# Fitting a minibinder to a GPW/gp25 family protein

The surface this binder covers, on a GPW/gp25 family protein from Jatrophihabitans sp., runs from nonpolar side chains on helices and loops across to a strand rich in aromatic residues, with charged groups scattered around it.

Target sequence: EDLDRSIRMVLLTAPGERLMRPDFGCRIWDLLFEPVTGNLLGLIAEAVRDSLARWEPRIVVDDVQPVIDADDAALIRITISYRVRVTNDRRNLVYPFYVIPHEPEV

Starting binder, 88 residues: NEEEEEELIEKLKEIADGIIDRLKKYLSDEMLEIMKESIELAIKGKEEEYEKAKAKYKEYLSKKYSPKQTENFMKLLKNIVNLLLSLQ

Folding the sequences together gives this model.
Amino acid sequence: EDLDRSIRMVLLTAPGERLMRPDFGCRIWDLLFEPVTGNLLGLIAEAVRDSLARWEPRIVVDDVQPVIDADDAALIRITISYRVRVTNDRRNLVYPFYVIPHEPEV
Amino acid sequence: NEEEEEELIEKLKEIADGIIDRLKKYLSDEMLEIMKESIELAIKGKEEEYEKAKAKYKEYLSKKYSPKQTENFMKLLKNIVNLLLSLQ
């Protein structure tokens, strides 16, 4: 749907990409190489919520819940629960974000 | 139509370039070029060429990174492609 596509566009865009809108996008790409911890999940949730509040005004974000995949520790599944402002319809979007944690050689 | 499709492809390439720019600290110029080529081939629907570029990317990664890190980079590439295609 068009809202889901717009949300994905915001999350997929790294800030500084658009010359006319250098702050458009989501800073989760700055987190790509961070250790997978509870702190990282909090930073991801904050980044996603901030970006959607700023760049997708047609929705109200109710919750952003990043979860480490049970079978793949590099996969963070970000469940975004939102309401469409005009209709008040409730919707969920699961956005997969792979990270590349720094692993020291032993 | 064809004009709208070409505009979308160009937008997707711009998004991809922004992501690739964030990877410059971690990947060699050659790896980044193969990654960029892979994404562009996938966006253009050139599946056989995409698979070949992806295999070349994996080969280059495996010379420098552990098997686990190589796997993570490959999953990242595939996820970026899938997300970009979902915008079409």

Every verdict on binding comes from a prediction about the interface, so structures and outcomes alike are computed, not measured.

Three-letter names refer to the target unless marked as the binder's. The binder's first helix lies along Met9, Leu12, Trp29 and Phe33, while its fourth runs from Ile100 past Tyr98 and Tyr95 to Arg5. Each mutant is built on the incumbent, the best design so far, and its mutations carry forward only if it takes that place.

## Mutant 1

Tyrosine 26 goes to arginine and glutamine 69 to phenylalanine. The tyrosine, in a loop, rests on Phe33; the glutamine, in helix 4, hydrogen-bonds to the Pro101 backbone. Modeling suggests a large loss of affinity.

The arginine still meets Phe33, and the new ring lies against Ile100 and Glu103 but cannot make the hydrogen bond. Binder Phe73 also loses Phe33. Either mutation could be responsible.

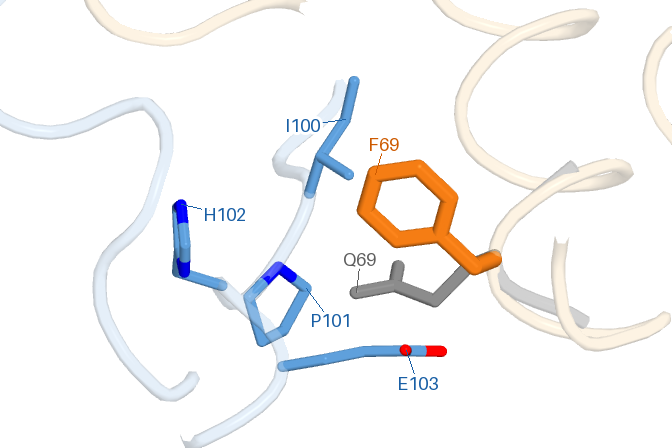
Glutamine 69 to phenylalanine, with the old side chain gray, the new one orange, and target Ile100 through Glu103 blue. Here and below, any dashes link polar atoms that lie close in one sampled model; the discussion ignores those that don't recur across predictions.

## Mutant 2

Isoleucine 15 and serine 86 both go to threonine. The isoleucine, in helix 1, covers Met9 and Leu12; the serine, in helix 4, grazes Arg5 and Arg8. My read of the prediction: probably much weaker binding.

Position 15 keeps only Met9, giving up Leu12 and a backbone hydrogen bond to Glu17. A hydroxyl may suit this greasy spot poorly, though that mutation is not isolated.

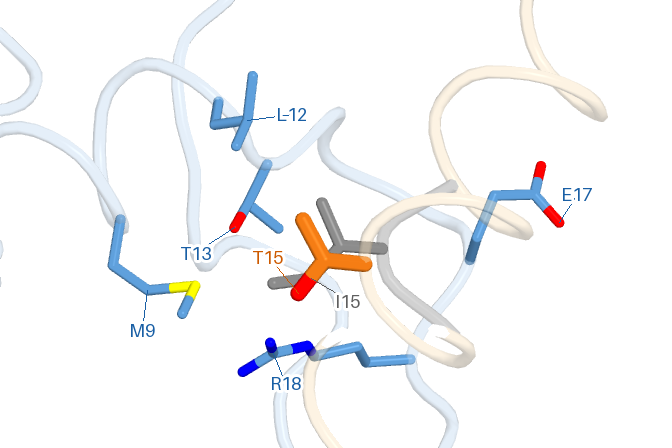
Isoleucine 15 to threonine, near target Met9, Leu12 and Glu17.

## Mutant 3

Isoleucine 15 goes to histidine, phenylalanine 73 to tyrosine and leucine 76 to isoleucine. The first sits over Met9 and Leu12; the others, in helix 4, share Ile100 and touch Phe33 and Leu32 respectively. The predicted effect on binding is a large reduction.

The binder cannot be placed reliably, perhaps because three nonpolar sites are disturbed together.

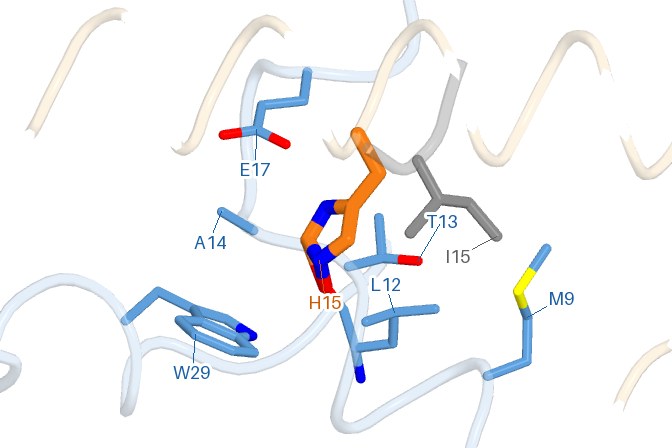
Isoleucine 15 to histidine, near target Met9, Leu12 and Trp29.

## Mutant 4

Lysine 75 goes to glutamate, leucine 76 to aspartate and the lightly engaged serine 86 to alanine. The lysine pairs with Asp72 and leans on Tyr98; the leucine meets Leu32 and Ile100. The computed binding call: greatly weakened.

No dependable pose emerges. I suspect repulsion from Asp72, the cost of burying a carboxylate, or both.

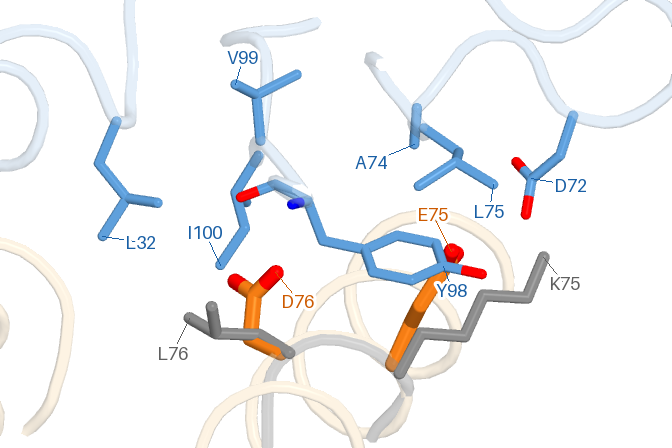
Leucine 76 to aspartate and lysine 75 to glutamate, overlaid on the earlier pose beside target Leu32, Asp72 and Ile100.

## Mutant 5

Isoleucine 43, in helix 2 with no lasting target contact, goes to leucine, and glutamine 69, bonded to the Pro101 backbone, to arginine. The predicted verdict is a gain, and this becomes the incumbent.

The arginine keeps the hydrogen bond while laying its long side chain against Ile100 and Glu103. That is the likelier cause, though position 43 could contribute through the fold.

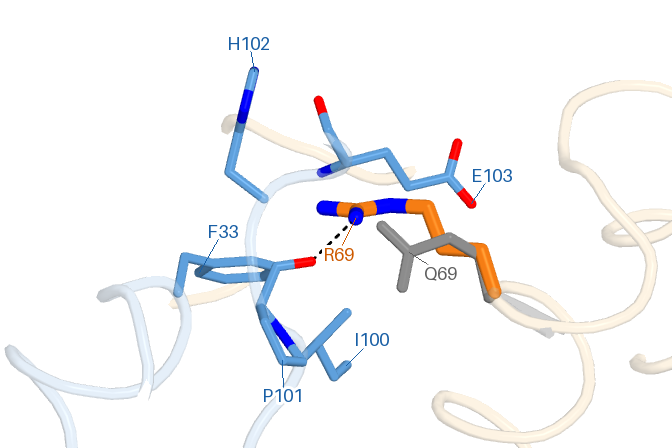
Glutamine 69 to arginine, near target Ile100, Pro101 and Glu103.

## Mutant 6

Arginine 22 goes to tyrosine. From helix 1, the arginine touches Ala14, bonds to the Pro15 backbone and forms a salt bridge with Asp30. Modeling suggests that affinity is about the same, and the incumbent stays.

The tyrosine contacts Ala14, Trp29 and Asp30 and hydrogen-bonds to the last, apparently an even trade.

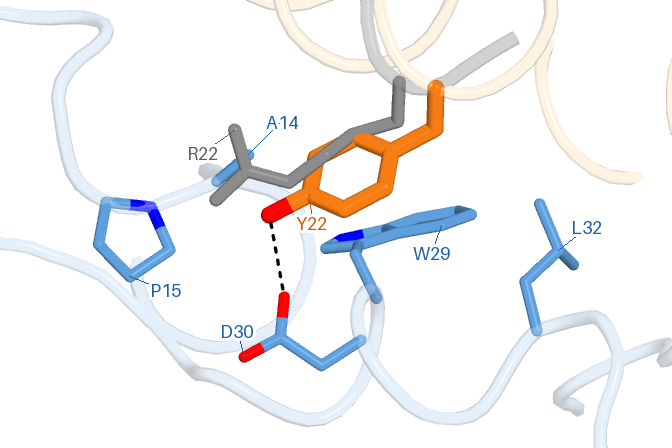
Arginine 22 to tyrosine, near target Ala14, Trp29 and Asp30.

## Mutant 7

Isoleucine 15, over Met9 and Leu12, goes to valine, and asparagine 79 to arginine. The asparagine, in helix 4, sits against Pro96 and Tyr98 and bonds to the Pro96 backbone. I read the prediction as a probable heavy loss of affinity.

The modeled placement is too uncertain for contacts to explain it. Arginine is the more drastic substitution, but this pair alone cannot assign blame.

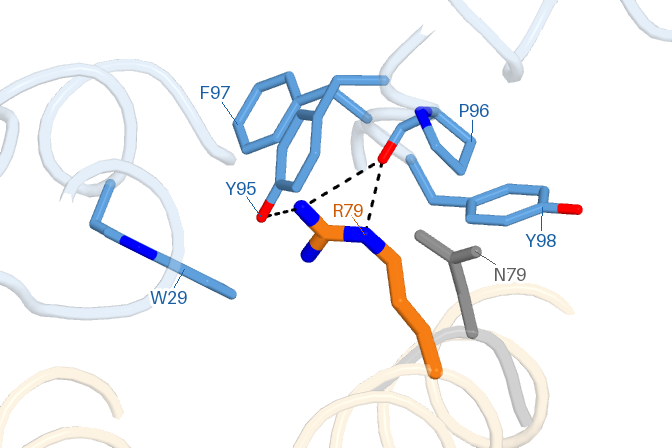
Asparagine 79 to arginine, near target Pro96 and Tyr98.

## Mutant 8

Lysine 75 goes to glutamate, leucine 87 to proline and glutamine 88 to lysine. Position 75 pairs with Asp72, the leucine covers Arg5, Arg8, Met9 and Leu12, and the terminal glutamine brushes Arg5. Against the incumbent, the computed effect is a steep reduction in binding.

The salt bridge disappears, and the proline, a poor helix former, only skims Arg8. Both losses plausibly matter.

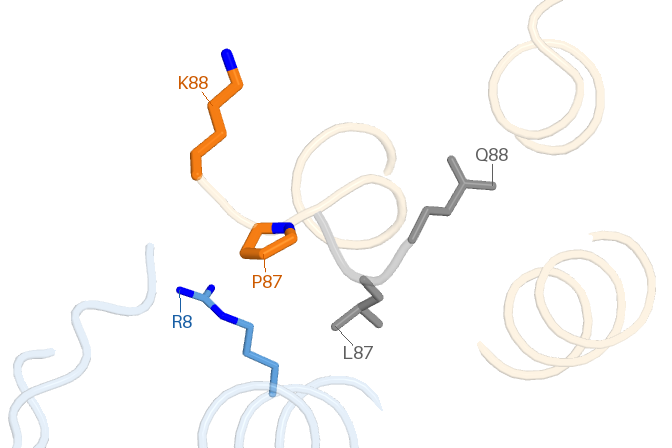
Leucine 87 to proline and glutamine 88 to lysine near target Arg8, with the old binder overlaid on the new pose.

## Mutant 9

Asparagine 79, against Pro96 and Tyr98, goes to tryptophan. The predicted call: binding much weakened.

The tryptophan keeps a bond to the Pro96 backbone and adds Trp29, Tyr95 and Phe97, so its own contacts do not explain the result. Its bulk may displace neighbors, since binder Leu83 loses Pro96 and binder Ser86 loses a hydrogen bond to Arg8.

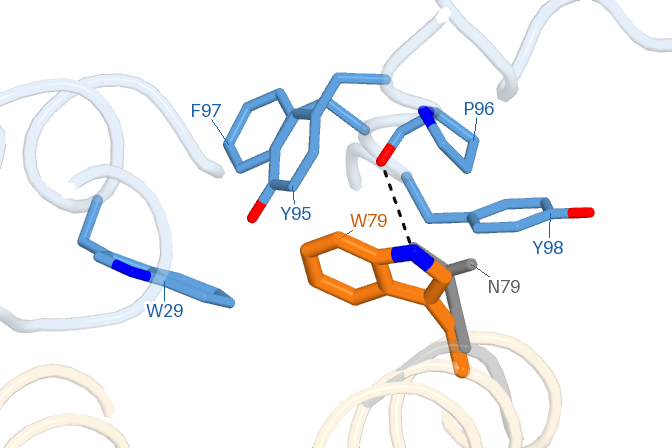
Asparagine 79 to tryptophan, near target Trp29 and Tyr95 through Tyr98.

## Mutant 10

Leucine 76, on Leu32 and Ile100, goes to isoleucine, and leucine 87, on the helix bearing Arg5 and Met9, to tyrosine. The modeled verdict is a large loss.

There is no trustworthy pose to inspect. Branching near the backbone at 76 or a bulky ring at 87 could spoil the fit.

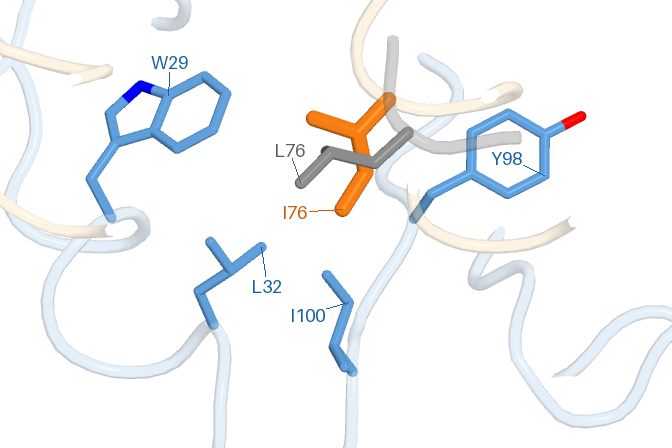
Leucine 76 to isoleucine, near target Leu32, Tyr98 and Ile100.

## Mutant 11

Isoleucine 15, covering Met9 and Leu12, goes to valine on its own. Modeling suggests a gain in affinity, making this the incumbent.

The valine retains Leu12 and releases Met9, so the contacts offer no obvious reason; perhaps a smaller nonpolar group lets the helix settle better. The result also points to the arginine at 79 as the trouble in mutant 7.

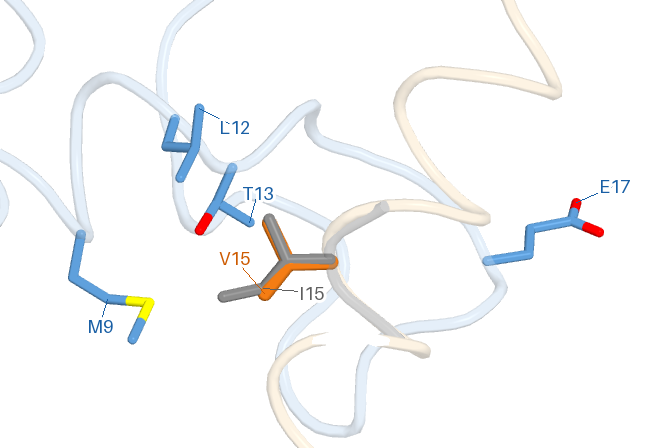
Isoleucine 15 to valine, near target Met9 and Leu12.

## Mutant 12

Serine 86, just within reach of Arg5 and Arg8, goes to leucine. My read of the model: probably no real difference, so the serine stays.

The leucine rests on Arg8, and a backbone hydrogen bond to Arg5 appears. Contacts at this edge may be too exposed to add much.

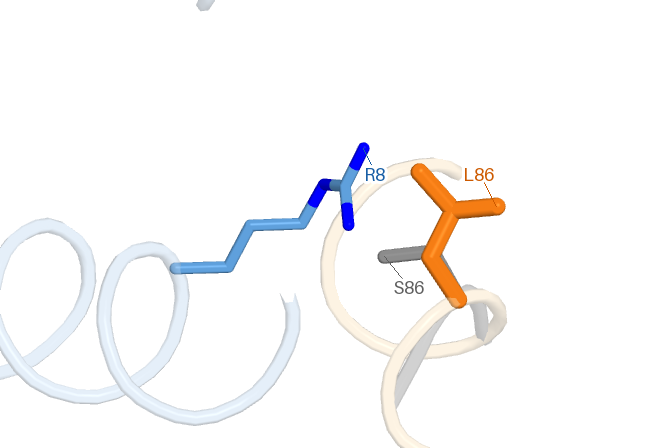
Serine 86 to leucine, near target Arg8.

## Mutant 13

Tyrosine 26, on Phe33, goes to phenylalanine, and leucines 84 and 87 both go to lysine. The first leucine touches Leu12, the second Arg5 and Met9. The expected effect on binding is a severe reduction.

The complex is modeled without confidence. The lysines are my suspects, bringing positive charge to a nonpolar patch bordered by arginines.

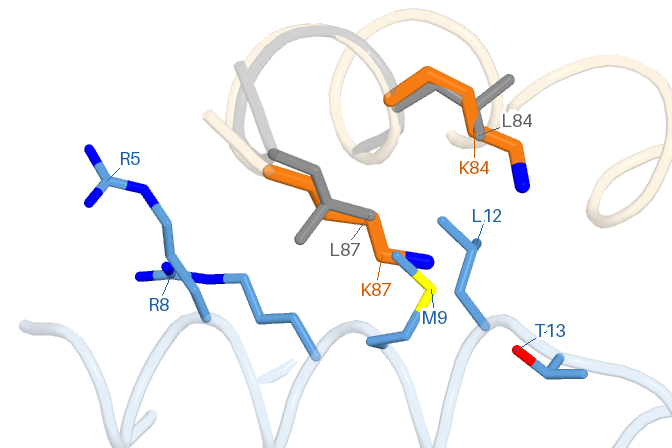
Leucines 84 and 87 to lysine, overlaid on the earlier pose beside target Arg5, Arg8, Met9 and Leu12.

## Mutant 14

Glutamate 14 goes to alanine, valine 15 to threonine and leucine 76 to histidine. The glutamate hardly reaches Arg18, the valine touches Leu12, and the leucine meets Leu32 and Ile100. The computed call: far weaker binding than the incumbent's.

Threonine and histidine keep those nonpolar partners, but being more polar they probably match them less well. Binder Arg69 also loses its bond to Pro101. The individual effects cannot be separated.

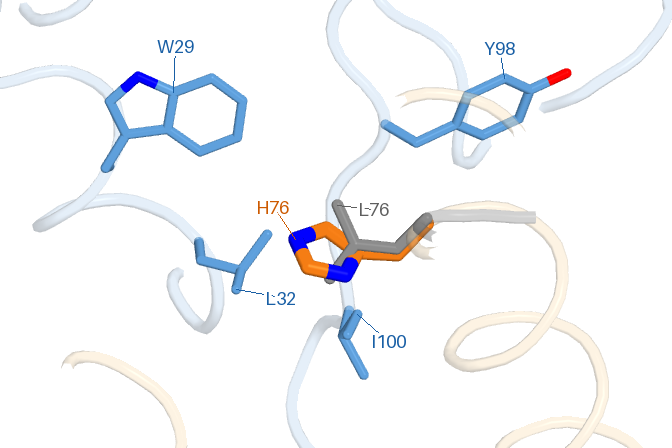
Leucine 76 to histidine, near target Leu32 and Ile100.

## Mutant 15

Leucine 83 goes to asparagine, leucine 84 to methionine and serine 86 to isoleucine. Both leucines touch Leu12, the first also Tyr95 and Pro96, while the serine grazes Arg5 and Arg8. The predicted verdict is a gain, and all three enter the incumbent.

The asparagine hydrogen-bonds to Tyr95 and the Pro96 backbone, the methionine keeps Leu12, and the isoleucine lies on Arg8. Binder Asn72 gains a bond to Tyr98. The new bonding along the strand is an attractive explanation, but the credit belongs to the set.

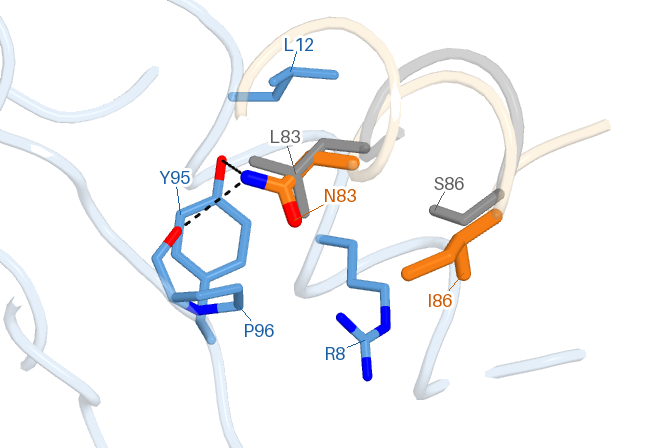
Leucine 83 to asparagine and serine 86 to isoleucine, near target Arg8, Tyr95 and Pro96.

## Mutant 16

Asparagine 83, bonded to Tyr95 and Pro96, goes to tyrosine, and methionine 84, on Leu12, to isoleucine. Modeling suggests a sharp drop in affinity.

The tyrosine touches Arg8, Leu12, Tyr95 and Pro96 without either hydrogen bond, and the isoleucine makes no steady contact. Helix 1 also loses contacts, including binder Asp21's salt bridge to Arg18, so the whole binder may have shifted.

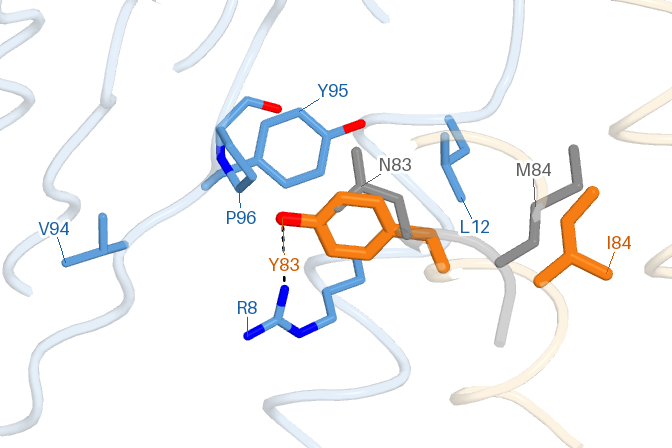
Asparagine 83 to tyrosine and methionine 84 to isoleucine, near target Leu12, Tyr95 and Pro96.

## Mutant 17

Isoleucine 19, which meets Trp29 from helix 1, goes to alanine, and asparagine 79, bonded to Pro96 and touching Tyr98, to tryptophan. My read of the prediction: probably a large loss.

The alanine still reaches Trp29 and the tryptophan spreads widely, but binder Asp21 and binder Asn72 lose their polar links to Arg18 and Tyr98. As in mutant 9, bulk at 79 may disturb the seating; the shortened side chain at 19 could also cost something.

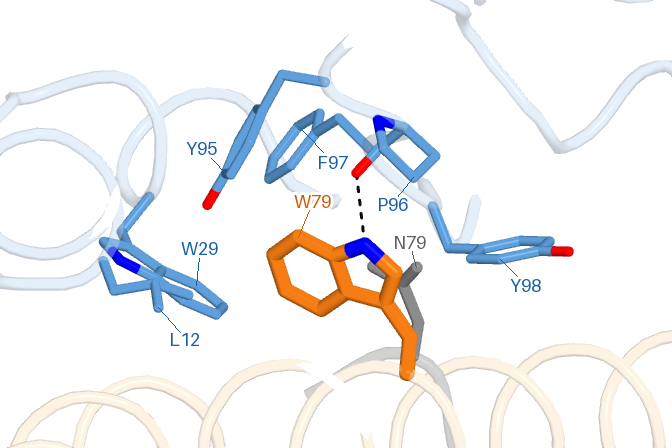
Asparagine 79 to tryptophan, near target Leu12, Trp29 and Tyr95 through Tyr98.

## Mutant 18

Asparagine 83, with its bonds to Tyr95 and Pro96, goes to glutamine. The predicted effect on binding is neutral, and the asparagine stays.

The longer amide bonds to Arg8 instead while resting on Tyr95 and Pro96. Those particular strand hydrogen bonds therefore seem replaceable.

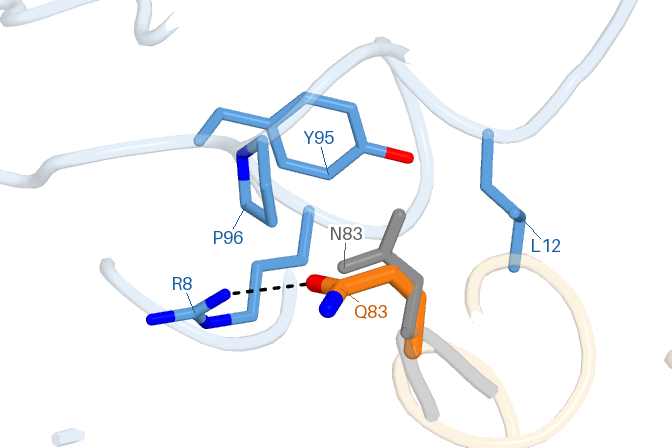
Asparagine 83 to glutamine, near target Arg8, Tyr95 and Pro96.

## Mutant 19

Phenylalanine 73, spanning Phe33 and Ile100, goes to isoleucine. The modeled binding call: greatly weakened.

The isoleucine reaches only Ile100, and helix 1 loses a contact with Met9 and the salt bridge to Arg18. The ring's reach to Phe33 probably helps hold the binder in position.

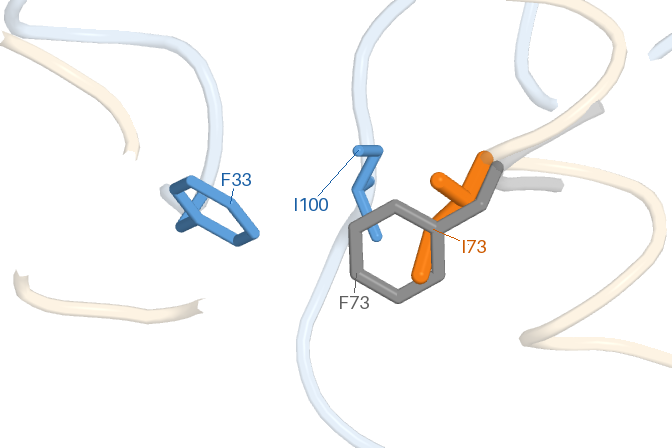
Phenylalanine 73 to isoleucine, near target Phe33 and Ile100.

## What this target wants

The best design is mutant 15, predicted to bind far better than the start. It carries isoleucine 15 to valine, isoleucine 43 to leucine, glutamine 69 to arginine, leucine 83 to asparagine, leucine 84 to methionine and serine 86 to isoleucine.

Final sequence: NEEEEEELIEKLKEVADGIIDRLKKYLSDEMLEIMKESIELALKGKEEEYEKAKAKYKEYLSKKYSPKRTENFMKLLKNIVNNMLILQ

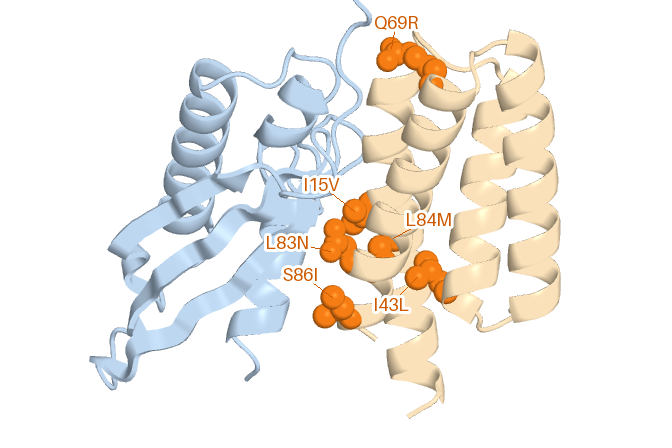
The final complex, with the target pale blue, the binder pale orange and side chains that differ from the start as orange spheres.

The predictions favor a closely fitted nonpolar core: the binder's valine 15 and methionine 84 on Leu12, isoleucine 19 on Trp29, phenylalanine 73 across Phe33 and Ile100, leucine 76 on Leu32, and leucine 87 by Met9. Single mutations support the choices at 15 and 73; the others rest on combined mutations and modeled contacts.

Around that core, they favor polar binder side chains that find partners: arginine 69 reaching the Pro101 backbone, lysine 75 opposite Asp72, a compact asparagine 79 at Pro96, and either amide at 83. Position 22 accepts arginine or tyrosine, and 86 appears tolerant.

They disfavor tryptophan or arginine at 79 and replacing the ring at 73 with isoleucine. Combinations that put polar or charged groups at 15, 76, 84 or 87, glutamate at 75, or proline or tyrosine at 87 also fare badly. On this surface, a side chain that touches more of the target is not necessarily predicted to bind it better.